User: How does this 66-residue minibinder sit on its target, an alpha/beta fold hydrolase from Lactobacillus nasalidis?

Target: KELGLEKPYVFGYDSGGLVTLMLASQQADLLGKAVVAGVFIDGRGIHKYHYLTEGVRRFLRFDRDSRVELTKSYMEPESLEKIKIPVLCVVGENDWVKVEHVRWYSSLIPNGRLALMPRQTHDSYVVDSLKILDLIKDFCKE

Starting design: GFGVLRPSEEDVDEVTFDRDEFTDEALKDLISRAARRRRPSVLIFWEDESGRVRVLIPPFELERER

The predicted pose of the binder on its target:
């Protein structure tokens, strides 16, 4: 047990990635490393065209008074400074989450790193895809 | 933001693999399973004392505090 055990590694995608960052900020002593993919911590991290497509979808459903949850702040930047474990923040180049937003909050994490997936979208390298696996495995072995 | 969410104890998936069973395809399937869940889900994995890989996929309830 003591000889072969390591602290757990955590992976979170999208909203699960936000929860991963929250867990890392609160329970860092229990975790070894974290990888998060496609995460935004507030509405500044979302491209305007994504707001437009959400608006069209809600209009087609005839929900004329819908509020967009994408403008909410989910984490304070100060909480990221509490994350003591290594964190790899992954984002696709063509994601509706802004690369610059991910770069910004990853720099607030003491041992944070950014990994940009060329030409990938929000889910193209995560869902039913092998593309993120080497990143996860290599980061966890460092 | 502390995150006012607790994990759902009823919906935690758990899988254990022998080392040779923890393939890229297996990990891909687990990641995809977590990504498709309605509730935010986290994939937690580690190597136990016998060298097997344990994986948990707990769901969470995510609410903003304000």
């Amino acid at each position: 047990k003591e000889l072969g055990l390591e602290k757990p590694y955590v992976f979170g995608y999208d909203s699960g990635g936000l929860v991963t960052l929250m867990l890392a900020s609160q329970q860092a002593d229990l975790l070894g490393k974290a990888v998060v993919a496609g995460v935004f911590i507030d509405g500044r991290g979302i491209h305007k065209y994504h707001y437009l497509t959400e608006g069209v979808r809600r209009f087609l459903r005839f929900d004329r008074d819908s509020r967009v949850e994408l403008t909410k702040s989910y984490m304070e930047p100060e909480s990221l400074e509490k994350i003591k474990i290594p964190v790899l923040c992954v984002v696709g180049e063509n994601d509706w989450v802004k690369v610059e937003h991910v770069r910004w909050y990853s720099s607030l994490i003491p041992n944070g790193r950014l990994a940009l997936m060329p030409r990938q979208t929000h889910d193209s390298y995560v869902v039913d895809s092998l593309k993120i696996l080497d990143l996860i495995k290599d980061f966890c072995k460092e | 933001g502390f995150g006012v969410l607790r994990p759902s104890e009823e919906d935690v998936d758990e899988v254990t693999f022998d080392r040779d069973e923890f393939t890229d395809e297996a990990l891909k399937d687990l990641i995809s399973r977590a990504a498709r869940r309605r509730r935010p889900s986290v994939l937690i994995f580690w190597e136990d004392e016998s060298g097997r890989v344990r994986v948990l996929i707990p769901p969470f309830e995510l609410e903003r505090e304000r």

Reply: The binder's third strand pairs with a target strand, through backbone hydrogen bonds from binder L43 and F45 to target F11 and Y9. Its first helix lies against target F11, Y13 and the stretch from D128 to K137, while binder V42, F60 and L62 cover a hydrophobic target helix bearing L18, V19, M22 and L23. All structures and effects on binding here are computed predictions, not measurements.

User: Call the best design so far the parent. What happens to a candidate with the binder edits G1L, K28T and I44F?

Reply: Predicted affinity is lower. T28 keeps the lysine's contacts with target D128, S129 and L130, and position 1 stays off the interface. F44 reaches beyond target V10 to P8, L23 and L31, but binder S32 loses a hydrogen bond to target D128. No single edit can be blamed.

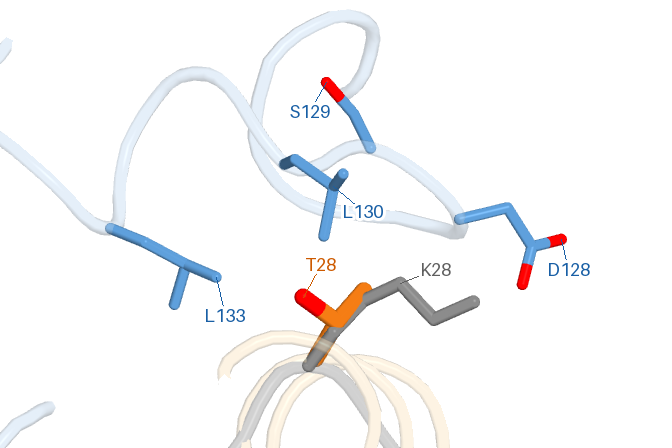
K28T beside target D128, S129 and L130, with the old side chain gray, the new one orange and target residues blue. Here and below, any dashes link polar atoms that lie close in one sampled model; the text follows the consensus of the predictions, so the two can differ.

User: What about I31V, A35P and D48N?

Reply: They are predicted to impair binding severely, leaving no reliable pose. In the parent, I31 and A35 rest on target F11 and Y13, while D48 has no steady contact. Proline may disrupt the binder helix, and valine may cover target F11 less well.

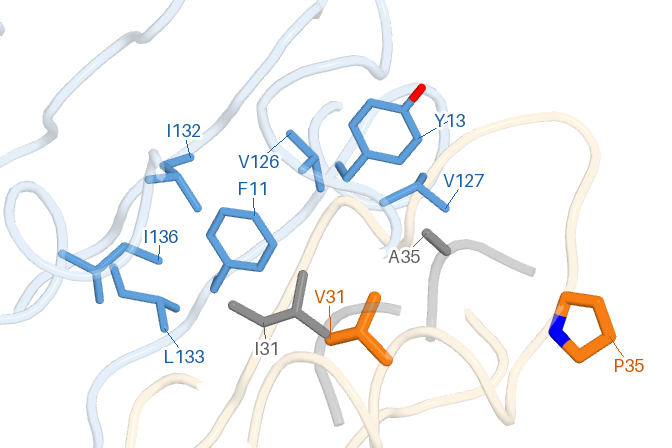
I31V and A35P laid onto the parent's pose, near target F11 and Y13.

User: And E47M alone?

Reply: Predicted affinity is much lower. Both side chains only graze the target around L5, so local contacts don't explain the drop. Elsewhere, binder S41 gains a backbone bond to target Y13, while binder V42 and L62 lose target V10 and M22.

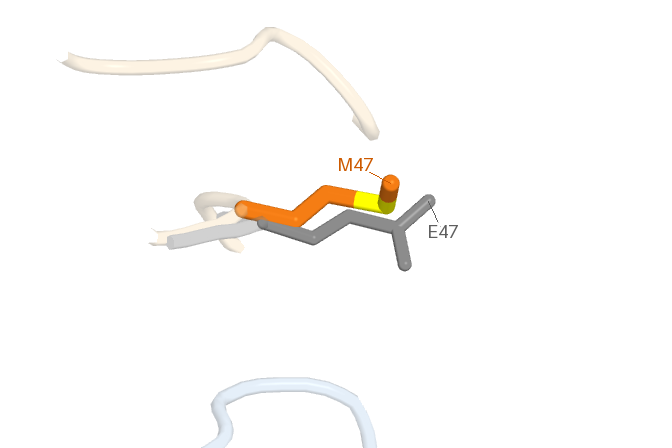
E47M, with no target residue close enough to be drawn.

User: How do F2Y and E49V fare?

Reply: Predicted affinity is about the same, so the parent stays. Y2 gains a contact with target E76, and V49, like the glutamate, merely brushes the target's N-terminal stretch. Binder F45 also loses touch with target C140.

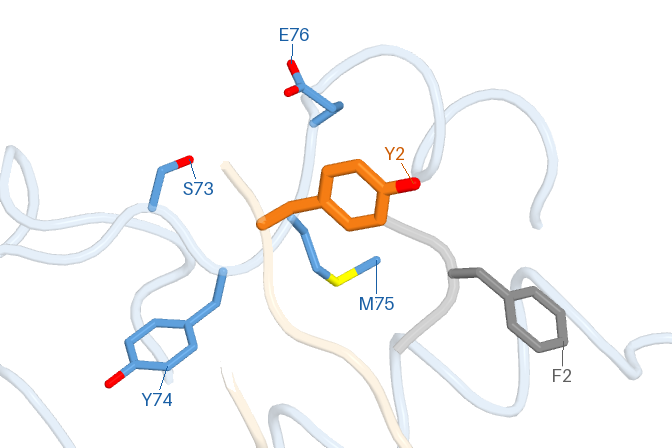
F2Y near target M75 and E76, with the old binder laid onto the new pose.

User: What do F2M, L27R and V42T do?

Reply: They are expected to reduce affinity. M2 picks up target M75 and E76. R27 still touches target L133 but brings a positive charge near target K137, and T42 trades hydrophobic contact with target V10 and V19 for a hydrogen bond to the backbone of G16. Either the repulsion or the lost packing could be responsible.

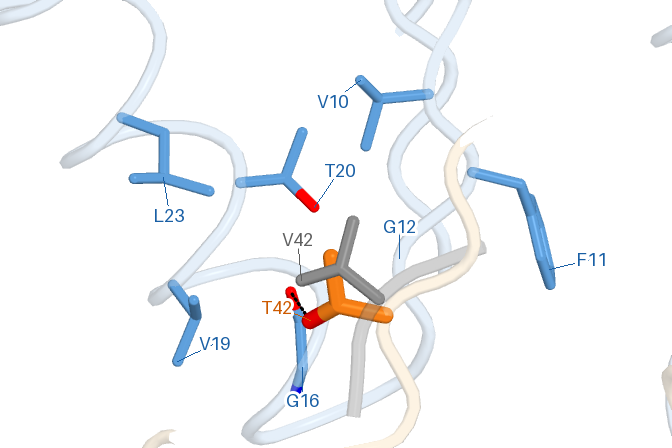
V42T among target V10, G16 and V19.

User: And L43S with I44M?

Reply: This pair is predicted to impair binding. S43 keeps the backbone bond to target F11, and M44 touches target P8 as well as V10, but binder S32 loses a hydrogen bond to target D128. Small, polar serine may support the paired strand less well than leucine.

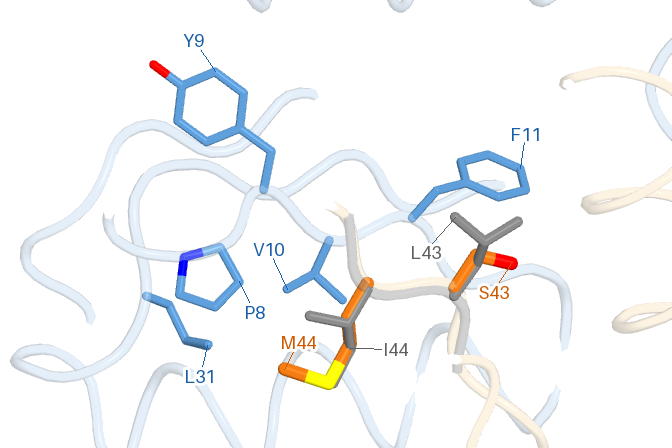
L43S and I44M opposite target P8, V10 and F11.

User: What does F45W do?

Reply: Predicted affinity is higher, and this candidate becomes the parent. W45 keeps the backbone bond and packing with target Y9, and exchanges target C140 for V10, F11 and I136. Binder L43 now also leans on target F11. The larger ring probably fills the hydrophobic space between the target's strand and helix more completely.

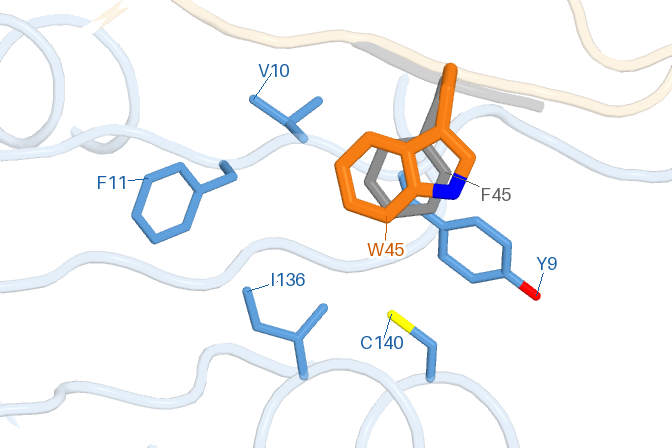
F45W among target Y9, V10, F11, I136 and C140.

User: What about L43W?

Reply: It is expected to reduce affinity sharply, and no dependable pose emerges. The leucine both lies against target F11 and bonds to its backbone, so tryptophan may be too bulky here for the strands to pair.

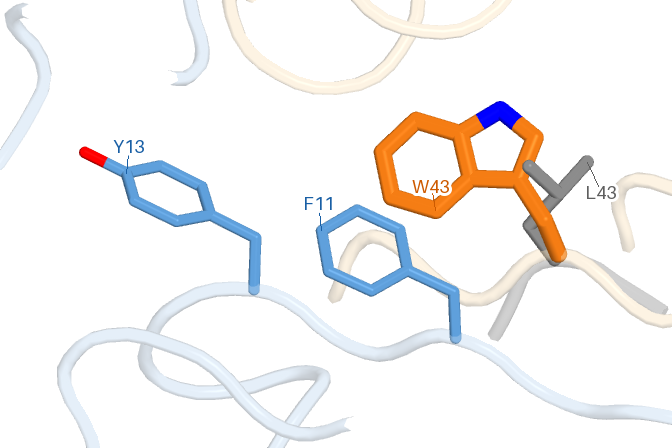
L43W beside target F11 and Y13.

User: How about F60E and R64Q?

Reply: Predicted affinity is far lower. E60 gives up the phenylalanine's contacts with target V19 and L23, Q64 loses the arginine's faint touch on target K72 and Y74, and the pose shifts. A carboxylate facing a hydrophobic patch is the likelier cause, though the edits aren't separated.

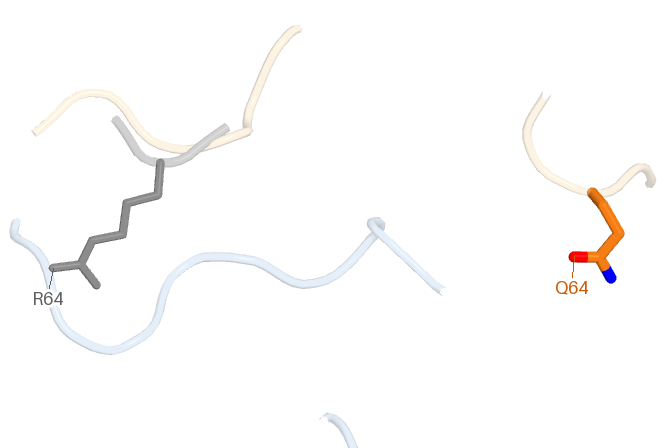
R64Q, with the old binder laid onto the new pose and no target residue near enough to draw.

User: And K28A?

Reply: Predicted binding is essentially unchanged, and the edit isn't kept. A28 touches target L133 in place of D128, S129 and L130, while binder R38 gains a salt bridge to target D65. The lysine's contacts with that loop seem dispensable.

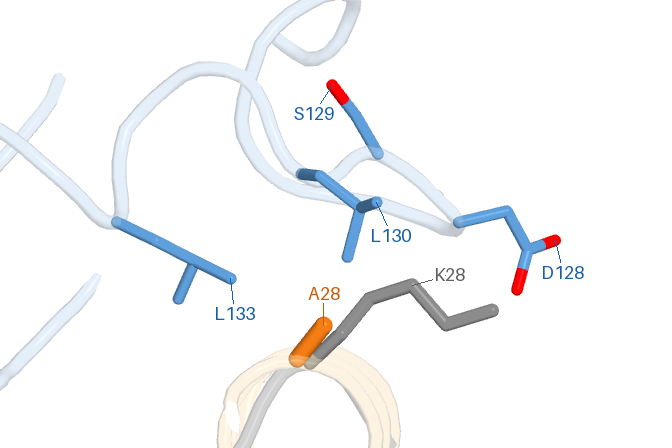
K28A near target D128, S129, L130 and L133.

User: What comes of P7E and I44R?

Reply: They are predicted to improve binding, and both pass into the parent. Position 7 has no steady contact before or after, and R44 only skims target P8 and V10, where isoleucine sits firmly. Binder P40 and L62 gain target V19, though L62 loses target L18 and Y74. The contacts offer no clear explanation.

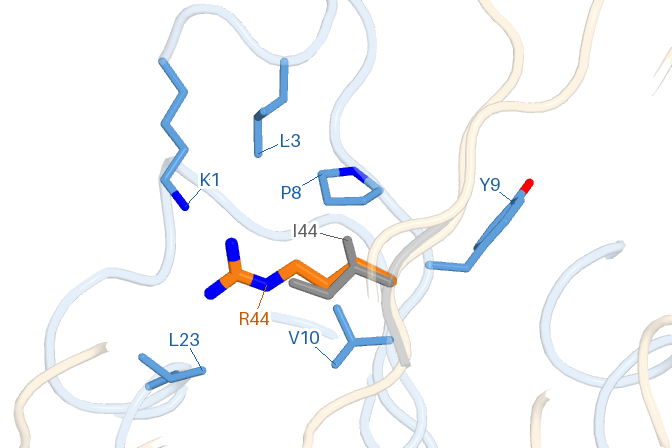
I44R near target P8, Y9, V10 and L23.

User: What about G3Y and W46R?

Reply: Expected affinity stays level, so the parent stands. Y3 reaches target Y74, where glycine only grazes target M22. R46 keeps target P8, loses L3 and hydrogen-bonds to the backbone of K7. The edits could be neutral or could offset each other.

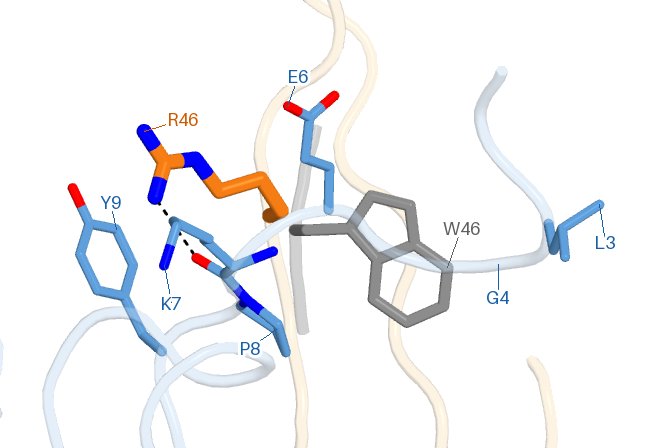
W46R beside target L3, K7 and P8.

User: And F2P with R44F?

Reply: No real change in binding is predicted, and neither is kept. Position 2 remains at the fringe, while F44 settles against target P8, V10 and L31. Closer hydrophobic contact at binder position 44 brings no evident benefit in this pairing.

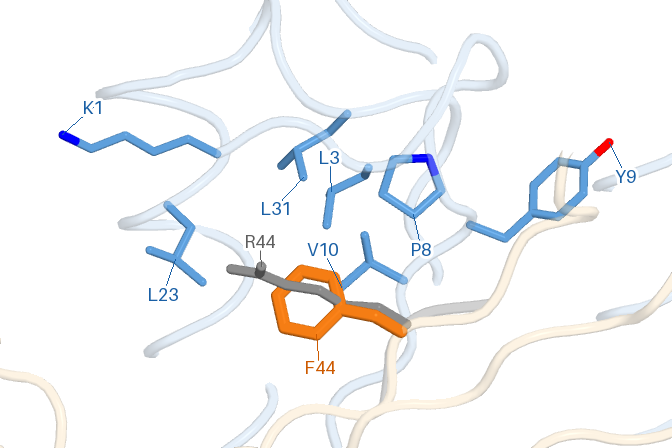
R44F near target P8, V10 and L31.

User: What does S32T do?

Reply: It leaves predicted affinity much as it is, and the parent is retained. Threonine preserves the hydrogen bond to the backbone of target D128, plausibly through its hydroxyl, and adds packing there. The salt bridge to that aspartate passes from binder R36 to K28.

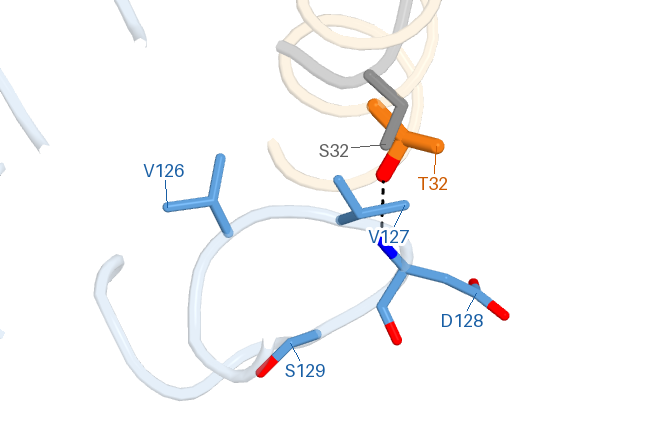
S32T beside target V127, D128 and S129.

User: And E49R?

Reply: This candidate is predicted to bind about as well as the parent, which stays. Glutamate and arginine both lie against target L5, suggesting that charge matters little at this binder loop position.

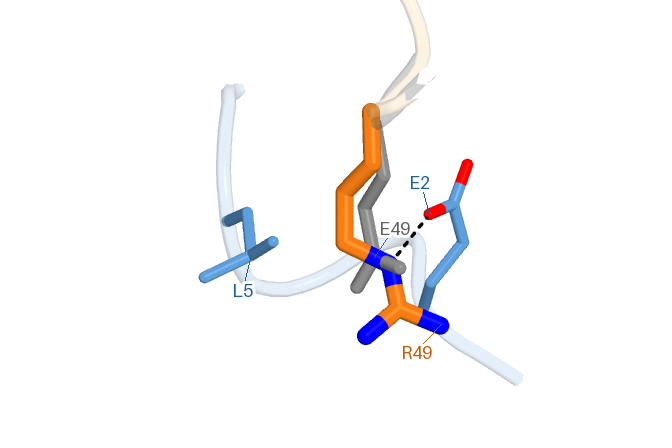
E49R near target E2 and L5.

User: How do I31D and R44K fare?

Reply: They are expected to reduce affinity greatly, with no trustworthy pose. R44K conserves the charge at a lightly touching position. I31D puts a charge where isoleucine meets the ring of target F11, making it the stronger suspect.

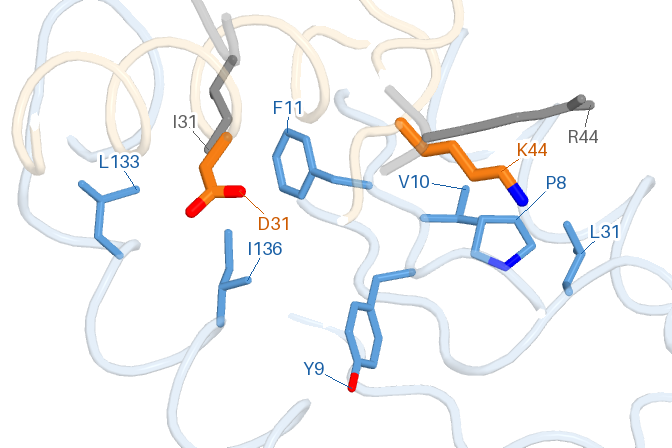
I31D and R44K laid onto the parent's pose, near target V10, F11 and L133.

User: What about R54Y?

Reply: Predicted affinity is lower. Neither residue makes steady contact with the target, so the cause is unclear. Elsewhere, binder E49 loses target L5 and binder R64 nears the like charge of target K72, though a similar pairing of binder E47 with target E6 disappears.

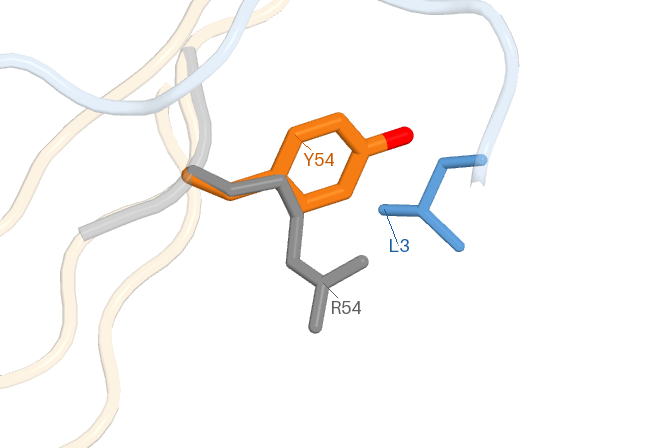
R54Y with target L3.

User: And G3Y, L56R and L62I?

Reply: Together they are expected to enhance affinity, and all three are carried forward. Y3 gains target Y74, and I62 keeps target V19 while exchanging M22 for Y74. Position 56 has no steady contact either way. Covering that tyrosine with two side chains may help, but no edit is isolated.

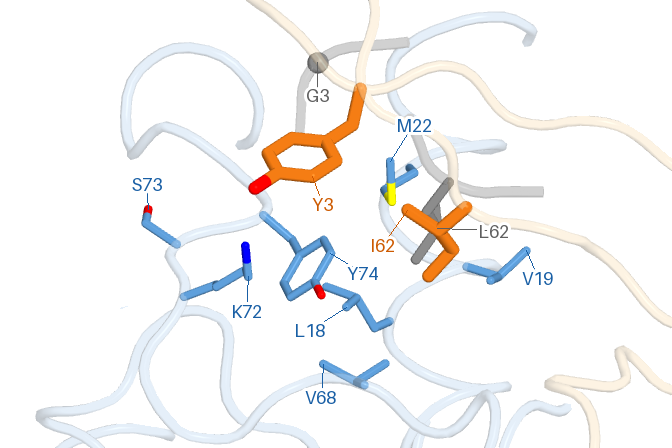
L62I and G3Y around target V19, M22 and Y74.

User: Which design is best overall?

Reply: The one carrying G3Y, P7E, I44R, F45W, L56R and L62I, whose predicted affinity is far higher than the starting design's and whose interface is modelled with confidence.

Final design: GFYVLRESEEDVDEVTFDRDEFTDEALKDLISRAARRRRPSVLRWWEDESGRVRVRIPPFEIERER

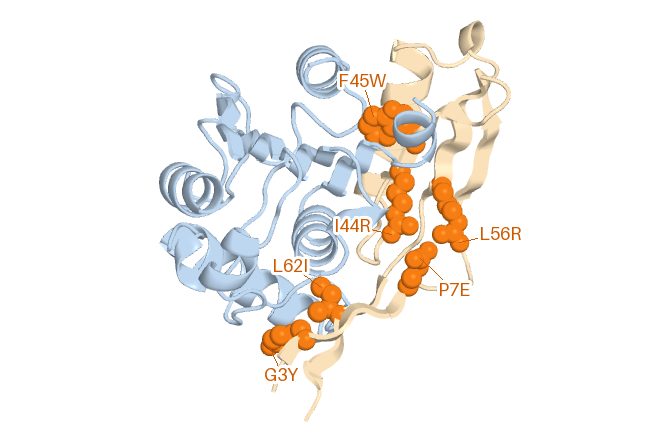
The final complex, with the target pale blue, the binder pale orange and side chains that differ from the start as orange spheres.

User: What does this target want from a binder?

Reply: The predictions favor a strand paired with target Y9 and F11, flanked by hydrophobic side chains of suitable size. Tryptophan at binder position 45 is the one gain traced to a single edit, while position 43 does better with leucine than tryptophan. Grouped edits suggest keeping binder I31 and A35 against target F11 and Y13, binder V42 and F60 on the target helix around V19, and binder Y3 and I62 on target Y74. Serine or threonine at position 32 can bond to the backbone of target D128, and positions 28, 44 and 49 appear more tolerant.

They disfavor extra bulk at 43 and, less certainly, proline within the binder helix or polar and charged replacements at 27, 31, 42, 43 and 60. Residues with little target contact also need care, since E47M and R54Y each lower predicted affinity on their own.